# A minibinder against a Streptomyces polyketide cyclase

The site on this Streptomyces polyketide cyclase posed a mixed chemical problem. Hydrophobic side chains lay among lysines, an arginine and glycines, spread over helices and loops, so a binder had to cover nonpolar surface while accommodating charges and polar backbone groups.

Target sequence, possibly a single domain of the protein: MGKFSLTHDIQVSAADVWALLLDRSFAERTFGEIYRQYTVTEQSDSGQTVIRKAILEPAADFPGPLAKVLGSGYREAEESNFDTPQSLWSWKRVPSTLSDKVRMEGVVRIEEAGGGHSRMVTEIDIEARIFGIGGLFESTFEKRYREDWDKLAIALNKG

Starting 64-residue minibinder: MTIEEQIRDLIRRMVAAGAAGDQAETARLLEIYDRMDLTEEQNREFLAFLAKLMDDYFRKHPNQ

Co-folded model of the target and the binder:
């Protein structure tokens, strides 16, 4: 079971970071550059809560046995919940292969850090209950998420 | 031993190593899997049998 935390200092206010994350056009451009493919299939807004559904194809190269298991055309279905009063973005991703053996979830909190800056705190939980392969999955995906969130932070700094 | 028998033997060993928490054996078996020249159909059989044995294992050990 792989649980880890990421912290990024963003040179933009928490309100502006939050607005960027909710902006469908920003998401499509930014994640479309981070991933090989990113498509928002649904985004609904009830005022205080936004639900976003997307399909993504990660850009990462996987180790040989993991690549063989995941197969060509590997994709992930993502569902995100944005809770504006708490500035809290919760997401879950379901892989296209072995979906009932894998849980990938994250919680992103946007905090004010003063001086027009913010802090993005991300907690990720990856569990792959696949004997023989689960550890490789979890370690490979942790590396992937660290790299992807670094790229997200860079994009947020640019606005 | 046929390729199908080799696949099933490998999977049984992987499940046993996983159940025992034997990380070194797991890594060794993954290298064997990676080097096998499997067709897409054979790889699908590999994954299906692995999933079945894991489901059987967790049904018998629900707290793990």
């Amino acid at each position: 079971m792989g649980k880890f935390s990421l912290t990024h200092d963003i040179q933009v206010s928490a309100a502006d970071v939050w607005a960027l994350l909710l902006d469908r056009s920003f998401a499509e451009r930014t994640f479309g550059e981070i991933y090989r493919q990113y498509t928002v299939t649904e985004q609904s807004d009830s005022g205080q809560t936004v639900i976003r559904k997307a399909i993504l194809e990660p850009a990462a190269d996987f180790p040989g046995p993991l690549a063989k298991v995941l197969g060509s055309g590997y994709r992930e279905a993502e569902e995100s919940n944005f809770d504006t009063p708490q500035s809290l973005w919760s997401w879950k991703r379901v892989p296209s292969t072995l979906s009932d053996k894998v849980r990938m979830e994250g919680v992103v909190r946007i905090e004010e850090a003063g001086g027009g800056h913010s802090r993005m705190v991300t907690e990720i939980d990856i569990e792959a209950r696949i004997f023989g392969i689960g550890g490789l999955f979890e370690s490979t995906f942790e590396k992937r998420y660290r790299e992807d969130w670094d790229k997200l932070a860079i994009a947020l700094n640019k606005g | 031993m046929t390729i199908e028998e080799q696949i099933r033997d490998l999977i049984r060993r992987m499940v046993a190593a996983g159940a025992a928490g034997d990380q070194a054996e797991t890594a060794r078996l993954l290298e064997i899997y990676d080097r096998m020249d499997l067709t897409e159909e054979q790889n699908r059989e590999f994954l299906a049998f692995l999933a079945k044995l894991m489901d059987d294992y967790f049904r018998k050990h629900p707290n793990q």

All structures and changes in binding were computed, and none was checked by experiment.

In the starting model, the binder's three helices met two main regions of the target: a helical patch from Gly64 to Val69 and a loop from Arg129 to Ile133. Each variant was made from the running best, initially the starting design, and compared with it.

## The target's helical patch and Phe131 loop

The D34M variant's predicted grip on the target was looser than before. Asp34, in binder helix 2, had rested against target Gly64 and Pro65, with its backbone hydrogen-bonded to Lys68. The variant could not be placed reliably on the target, so the loss of a negative charge near that lysine was only a possible explanation.

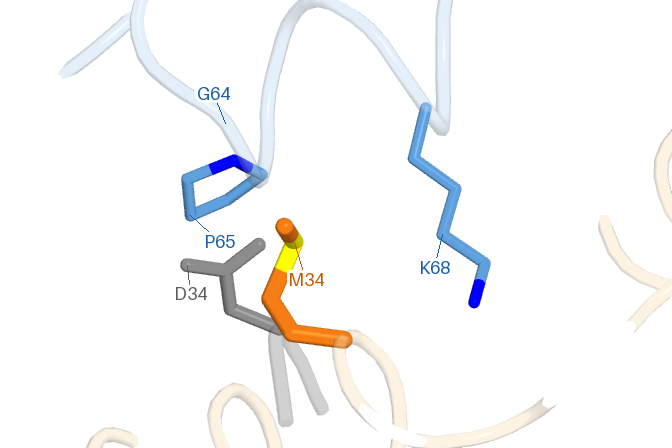
D34M near target Gly64, Pro65 and Lys68, with the old side chain in gray, the new one in orange and target residues in blue. Throughout, dashed lines are the polar contacts of just the one model drawn; the text goes by what most predictions agree on, which may be fewer bonds.

With M54N in place, the binder was predicted to outperform the running best by a wide margin. Met54, in binder helix 3, had lain against target Arg129, Ile130 and Phe131. Asparagine kept the Ile130 contact and hydrogen-bonded to the backbone of Arg129 and Phe131, suggesting that its amide satisfied polar groups that methionine could only cover. Binder Leu30 and Leu50 also gained contacts with target Pro65 and Ile130, respectively. M54N was carried forward.

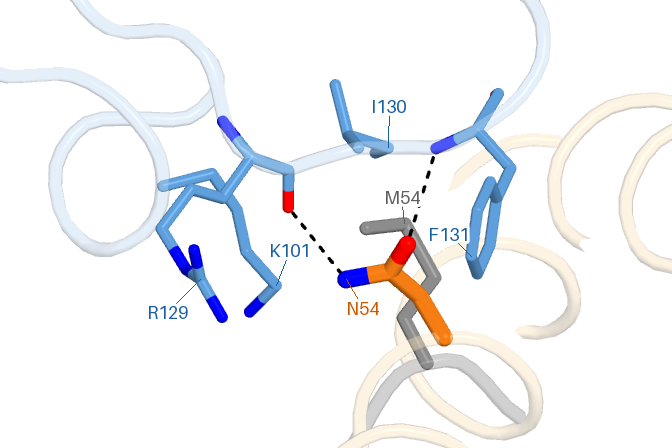
M54N with target Lys101, Arg129, Ile130 and Phe131.

M14S, when compared with the new running best, produced much looser predicted binding. Met14, in binder helix 1, had packed against target Gly132. No dependable model of the complex emerged, but serine was probably too short and polar to replace methionine over a glycine, which has no side chain to help close the gap.

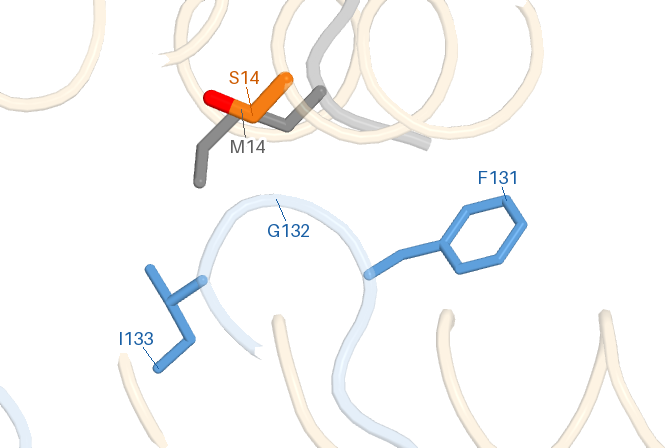
M14S beside target Phe131, Gly132 and Ile133.

## Around target Lys68 and the loop's hydrophobic side chains

Predicted binding with N43S+F58Y worsened. In binder helix 3, Asn43 had touched target Lys68 and hydrogen-bonded to its backbone, whereas serine made no persistent contact. Binder Tyr58 kept phenylalanine's contacts with target Arg129 and Phe131 and added Ile130. The whole binder also shifted: its Gln23 and Thr26 met target Phe131, and Gln23 bonded to the Gly132 backbone. Meanwhile, binder Met14, Val15 and Leu30 left target Gly132, Phe131 and Pro65, respectively. This variant alone could not apportion the loss between the substitutions.

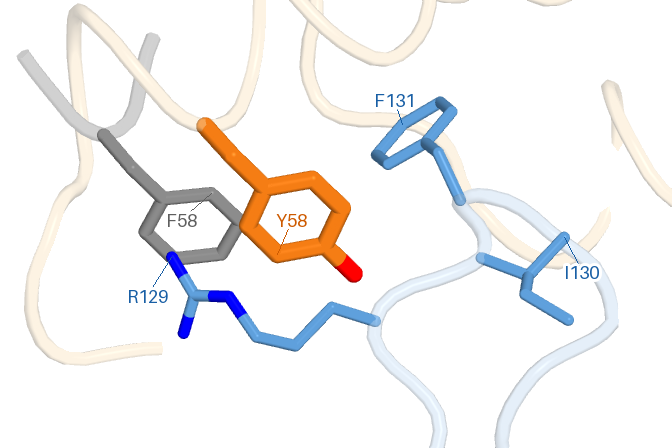
F58Y with target Arg129, Ile130 and Phe131.

The D34Q variant's modelled grip was much looser than before. Glutamine still lay against target Gly64 and Pro65, but its backbone made no hydrogen bond to Lys68. The binder shifted in the same way, gaining contacts through Gln23 and Thr26 while losing others through Met14, Val15 and Leu30. As with D34M, removing the negative charge may have contributed.

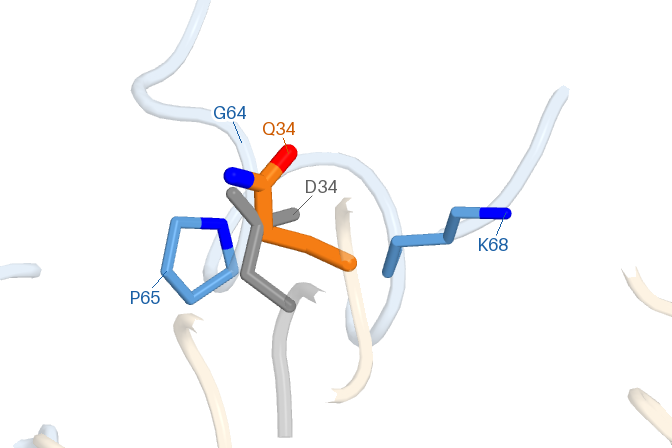
D34Q beside target Gly64, Pro65 and Lys68.

With T26N+Y33K in helix 2, the binder was predicted to fall far short of the running best. Its Asn26 kept threonine's contact with target Gly132 and added a hydrogen bond to that residue's backbone. Binder Tyr33 had spanned target Pro65, Lys68 and Val69, but lysine only grazed Lys68. The backbone bonds from binder positions 33, 34 and 36 to Lys68 disappeared, as did the contact of binder Leu30 with Gly132. Replacing a broad ring with a positive charge beside a target lysine was a plausible cause.

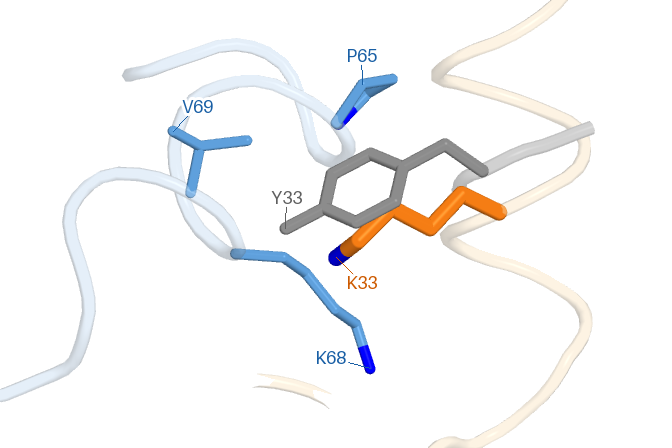
Y33K with target Pro65, Lys68 and Val69.

M36Y+L50Y produced much looser computed binding than the running best. Met36, in a binder loop, had bonded through its backbone to target Lys68, and Leu50 in helix 3 had touched target Ile130. The variant had no reliable bound position. Either tyrosine could have crowded the interface or the binder's own core, but their effects were not separated.

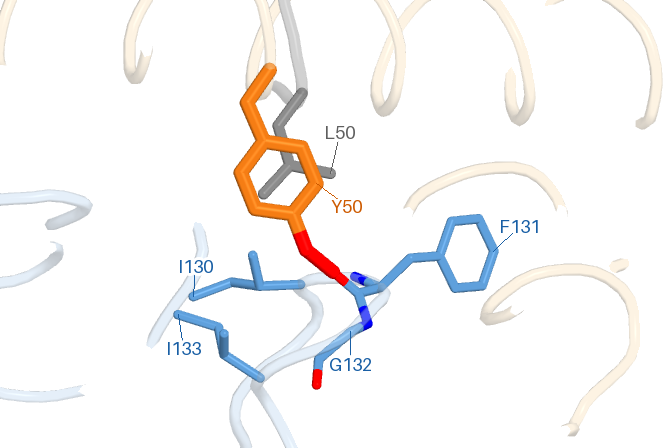
L50Y near target Ile130, Phe131, Gly132 and Ile133.

Predicted binding with Y33E+D55F worsened sharply, and the binder's placement became uncertain. The substitutions removed the binder's ring over target Pro65, Lys68 and Val69, along with the salt bridge from Asp55 in helix 3 to target Lys101. Any benefit from placing an acid near Lys68, or from relieving repulsion with target Asp100, appeared insufficient to compensate.

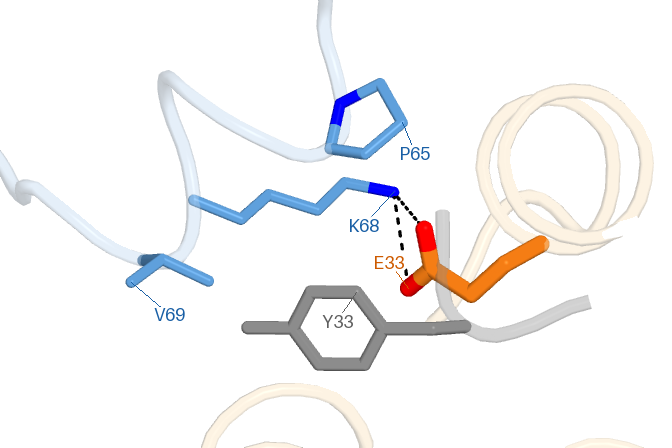
Y33E with target Pro65, Lys68 and Val69.

The L50V+Y57F variant was expected to grip far more loosely than the running best. In binder helix 3, the shorter Val50 lost leucine's steady contact with target Ile130, while Phe57 stayed against target Phe131 as tyrosine had. The binder again shifted, bringing its Gln23 onto the target loop. Lost reach at position 50 was a reasonable explanation, although a role for the missing hydroxyl could not be excluded.

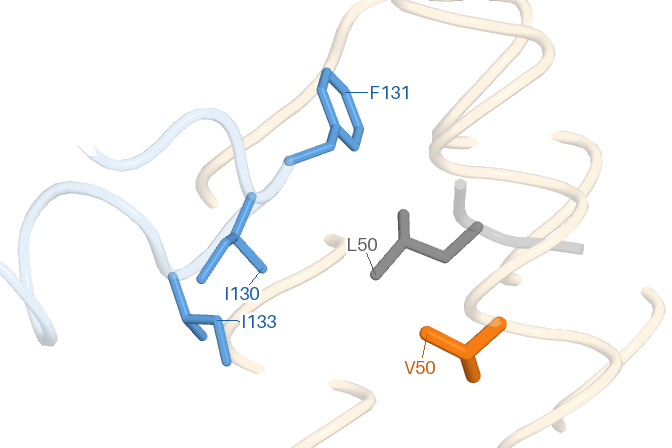
L50V near target Ile130, Phe131 and Ile133.

With D34E in place, the binder was predicted to underperform the running best substantially. Glutamate preserved the charge, the packing against target Gly64 and Pro65, and the backbone bond to Lys68. Even so, the binder shifted as it had with D34Q. The local contacts did not explain the loss, but methionine, glutamine and glutamate are all longer than aspartate, which suggested that length mattered here and that charge alone was not enough.

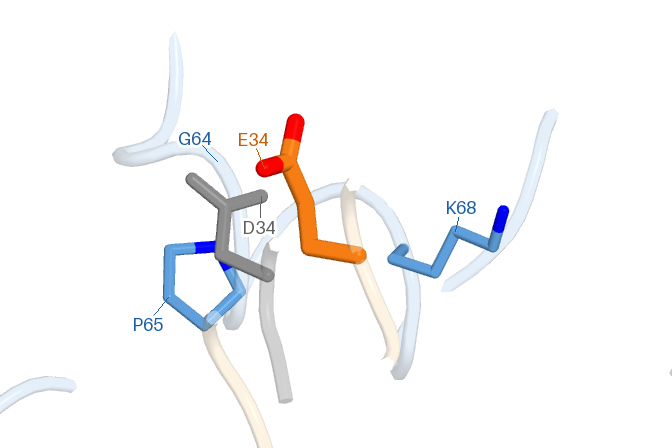
D34E beside target Gly64, Pro65 and Lys68.

Y33V+N43W, compared with the running best, produced far looser predicted binding. Binder Tyr33 and Asn43 had both engaged target Lys68, and the variant yielded no trustworthy bound structure. Valine may have covered too little of the helical patch, and tryptophan may have been too bulky for the space asparagine had occupied.

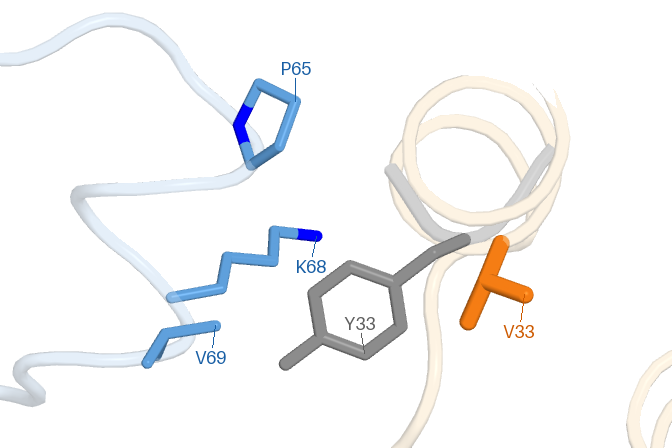
Y33V with target Pro65, Lys68 and Val69.

Computed binding with N43E worsened greatly, leaving the binder without a well-defined placement. Although an acid might seem suited to target Lys68, binder Asn43 had hydrogen-bonded to that residue's backbone. Glutamate is longer and lacks the amide's hydrogen-bond donor, so it probably fitted this spot poorly.

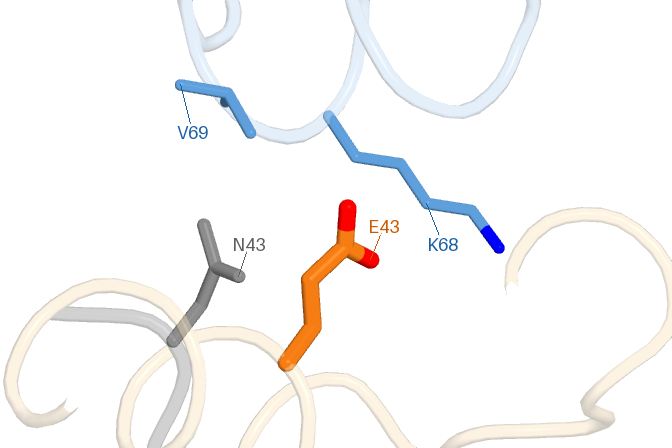
N43E beside target Lys68 and Val69.

The N43S variant's predicted grip was much looser than before. Serine lost asparagine's packing and hydrogen bond with target Lys68, presumably for lack of reach, and the binder shifted as it had with N43S+F58Y. N43S was therefore sufficient to cause that movement in the model. The milder loss in the double variant suggested that F58Y had partly compensated.

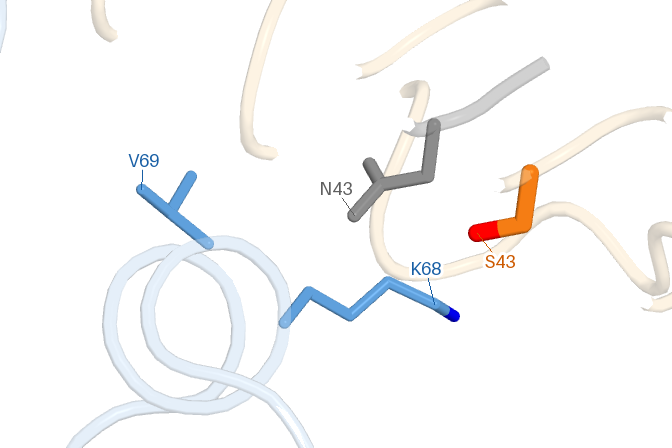
N43S beside target Lys68 and Val69.

## Target Phe131 and Gly132, and the binder's aromatic contacts

With M14F+G18A in helix 1, the binder fell far below the running best in predicted binding. Its Phe14 did not maintain methionine's contact with target Gly132, and Ala18, like glycine, only brushed target Phe131. Binder Val15, Leu30 and Tyr33 also lost contacts with target Phe131, Gly132 and Pro65, respectively. Added bulk at either position may have disturbed how the helices sat on the target.

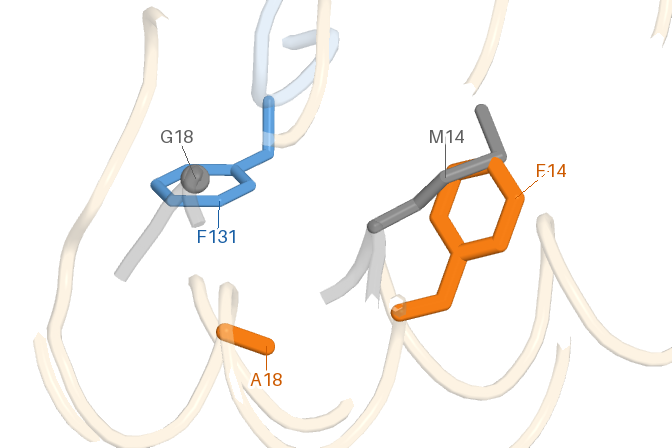
M14F+G18A near target Phe131, with the old binder superimposed on the new pose.

Y57V+F58W in binder helix 3 produced much looser modelled binding than the running best. Val57 still touched target Phe131, and Trp58 still touched target Arg129 and Phe131, so these contacts did not account for the result. Elsewhere, binder Ala19 reached Phe131 while Met14 and Leu30 left target Gly132, hinting that the altered side-chain shapes had changed the fit along the loop.

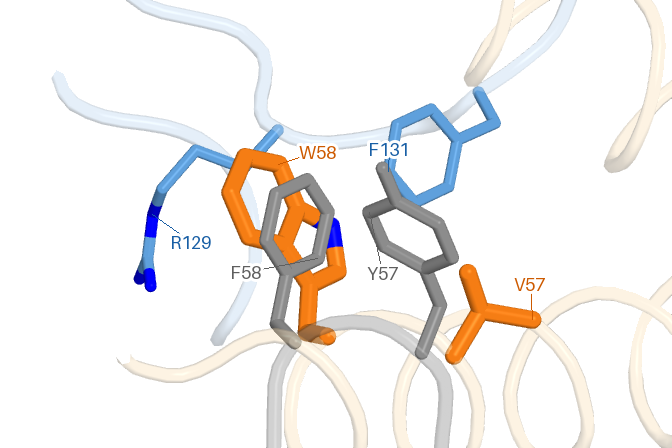
Y57V+F58W with target Arg129 and Phe131.

Predicted binding with T26N+Y33F improved, and both substitutions were carried forward. Binder Asn26 again added a hydrogen bond to the target Gly132 backbone, while Phe33 kept tyrosine's packing against target Pro65, Lys68 and Val69 and its backbone bond to Lys68. In helix 3, binder Glu40 gained a hydrogen bond to target Ser72, and Phe46 and Leu47 reached target Val69 and Leu98, respectively. Binder Asn43 stayed against Lys68 but lost its hydrogen bond, so its fit may have mattered more than that bond.

Neither substitution was tested alone, so the gain belonged to the pair. However, T26N+Y33K differed from this variant only at position 33, where the predictions strongly preferred phenylalanine to lysine.

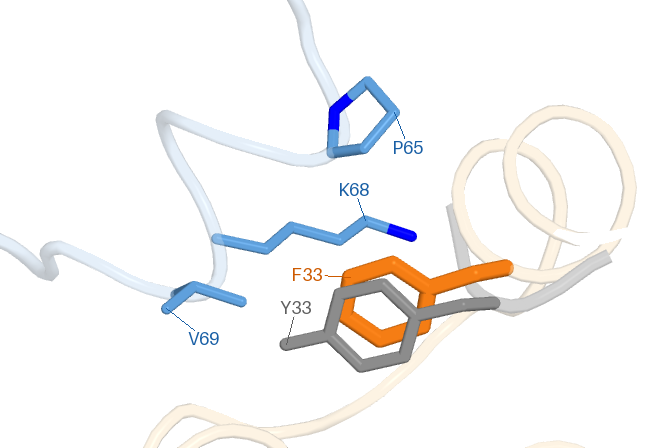
Y33F with target Pro65, Lys68 and Val69.

## Binder helix 3 and the C-terminal tail

The A51V variant's predicted grip was about the same as before, and the substitution was not kept. Ala51, in binder helix 3, had lightly touched target Lys101 and Ile130, and valine added only a glancing contact with Leu98. Binder Ala19 and Asn54 gained packing against target Phe131, Leu30 traded target Gly132 for Leu136, and Asp55 moved clear of target Asp100. Binder Asn54 also lost its bond to the target Arg129 backbone, so gains and losses may have cancelled.

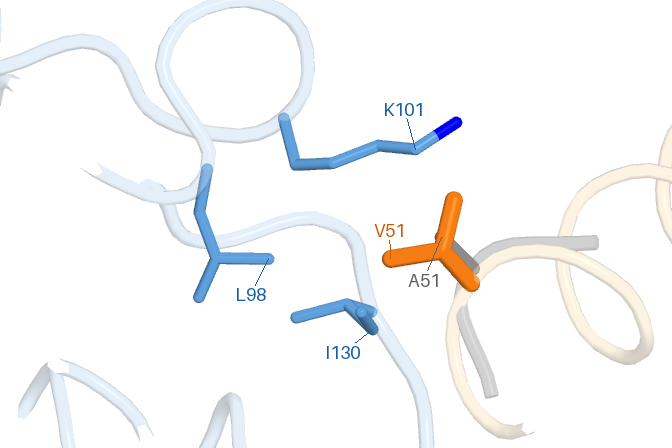
A51V near target Leu98, Lys101 and Ile130.

With Q64A in place, the binder roughly matched the running best in predicted binding. The binder's C-terminal Gln64 had bonded through its backbone to target Arg129, which alanine only skimmed. A bond at a probably mobile chain end may have contributed little, and glutamine was retained.

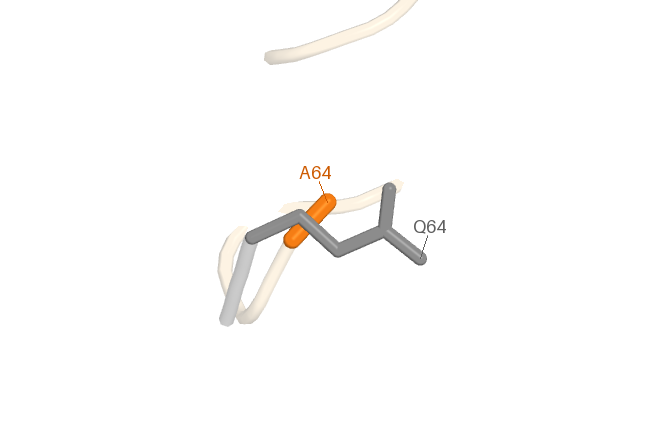
Q64A, with no target residue close enough to be drawn.

## The interface as a whole

The best design carried T26N+Y33F+M54N and was predicted to bind far better than the starting design, with a confidently modelled interface.

Final sequence: MTIEEQIRDLIRRMVAAGAAGDQAENARLLEIFDRMDLTEEQNREFLAFLAKLNDDYFRKHPNQ

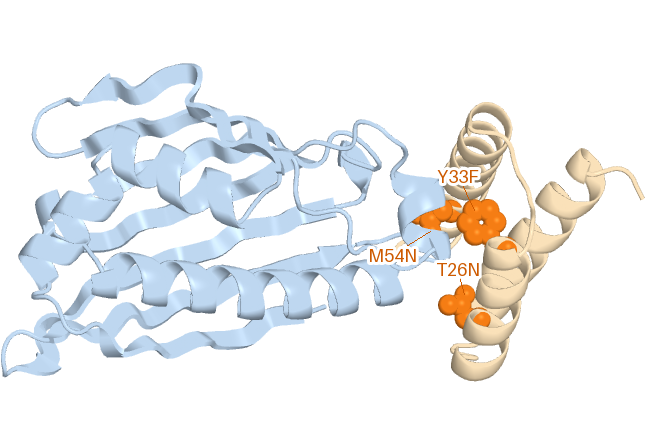
The final complex, with the target in pale blue, the binder in pale orange and the side chains changed by T26N+Y33F+M54N as orange spheres.

At the target's Arg129 to Ile133 loop, the predictions favored short amides that could bond to the backbone, surrounded by hydrophobic packing. Binder Asn54 gave the clearest evidence, while Asn26 was supported only in combination with Phe33. Around them, the favored binder kept a long, flexible Met14, aliphatic Val15, Leu30 and Leu50, and aromatic Tyr57 and Phe58.

At the target's helical patch, the predictions favored an aromatic ring at binder position 33, with no apparent need for a hydroxyl. They also preferred the short aspartate at 34 and asparagine at 43 to every replacement tried. Binder Asp55 supplied a salt bridge to target Lys101, although its value was never isolated, and positions 51 and 64 tolerated the substitutions made there.

The predictions disfavored longer side chains at binder position 34, serine or glutamate at 43, serine at 14 and lysine at 33. Paired substitutions also argued, less directly, against other nonaromatic residues at 33 and against resizing the hydrophobic side chains around the loop. Overall, the modelled site appeared to reward closely fitted side chains and hydrogen bonds to its loop backbone more than new acids placed near its lysines.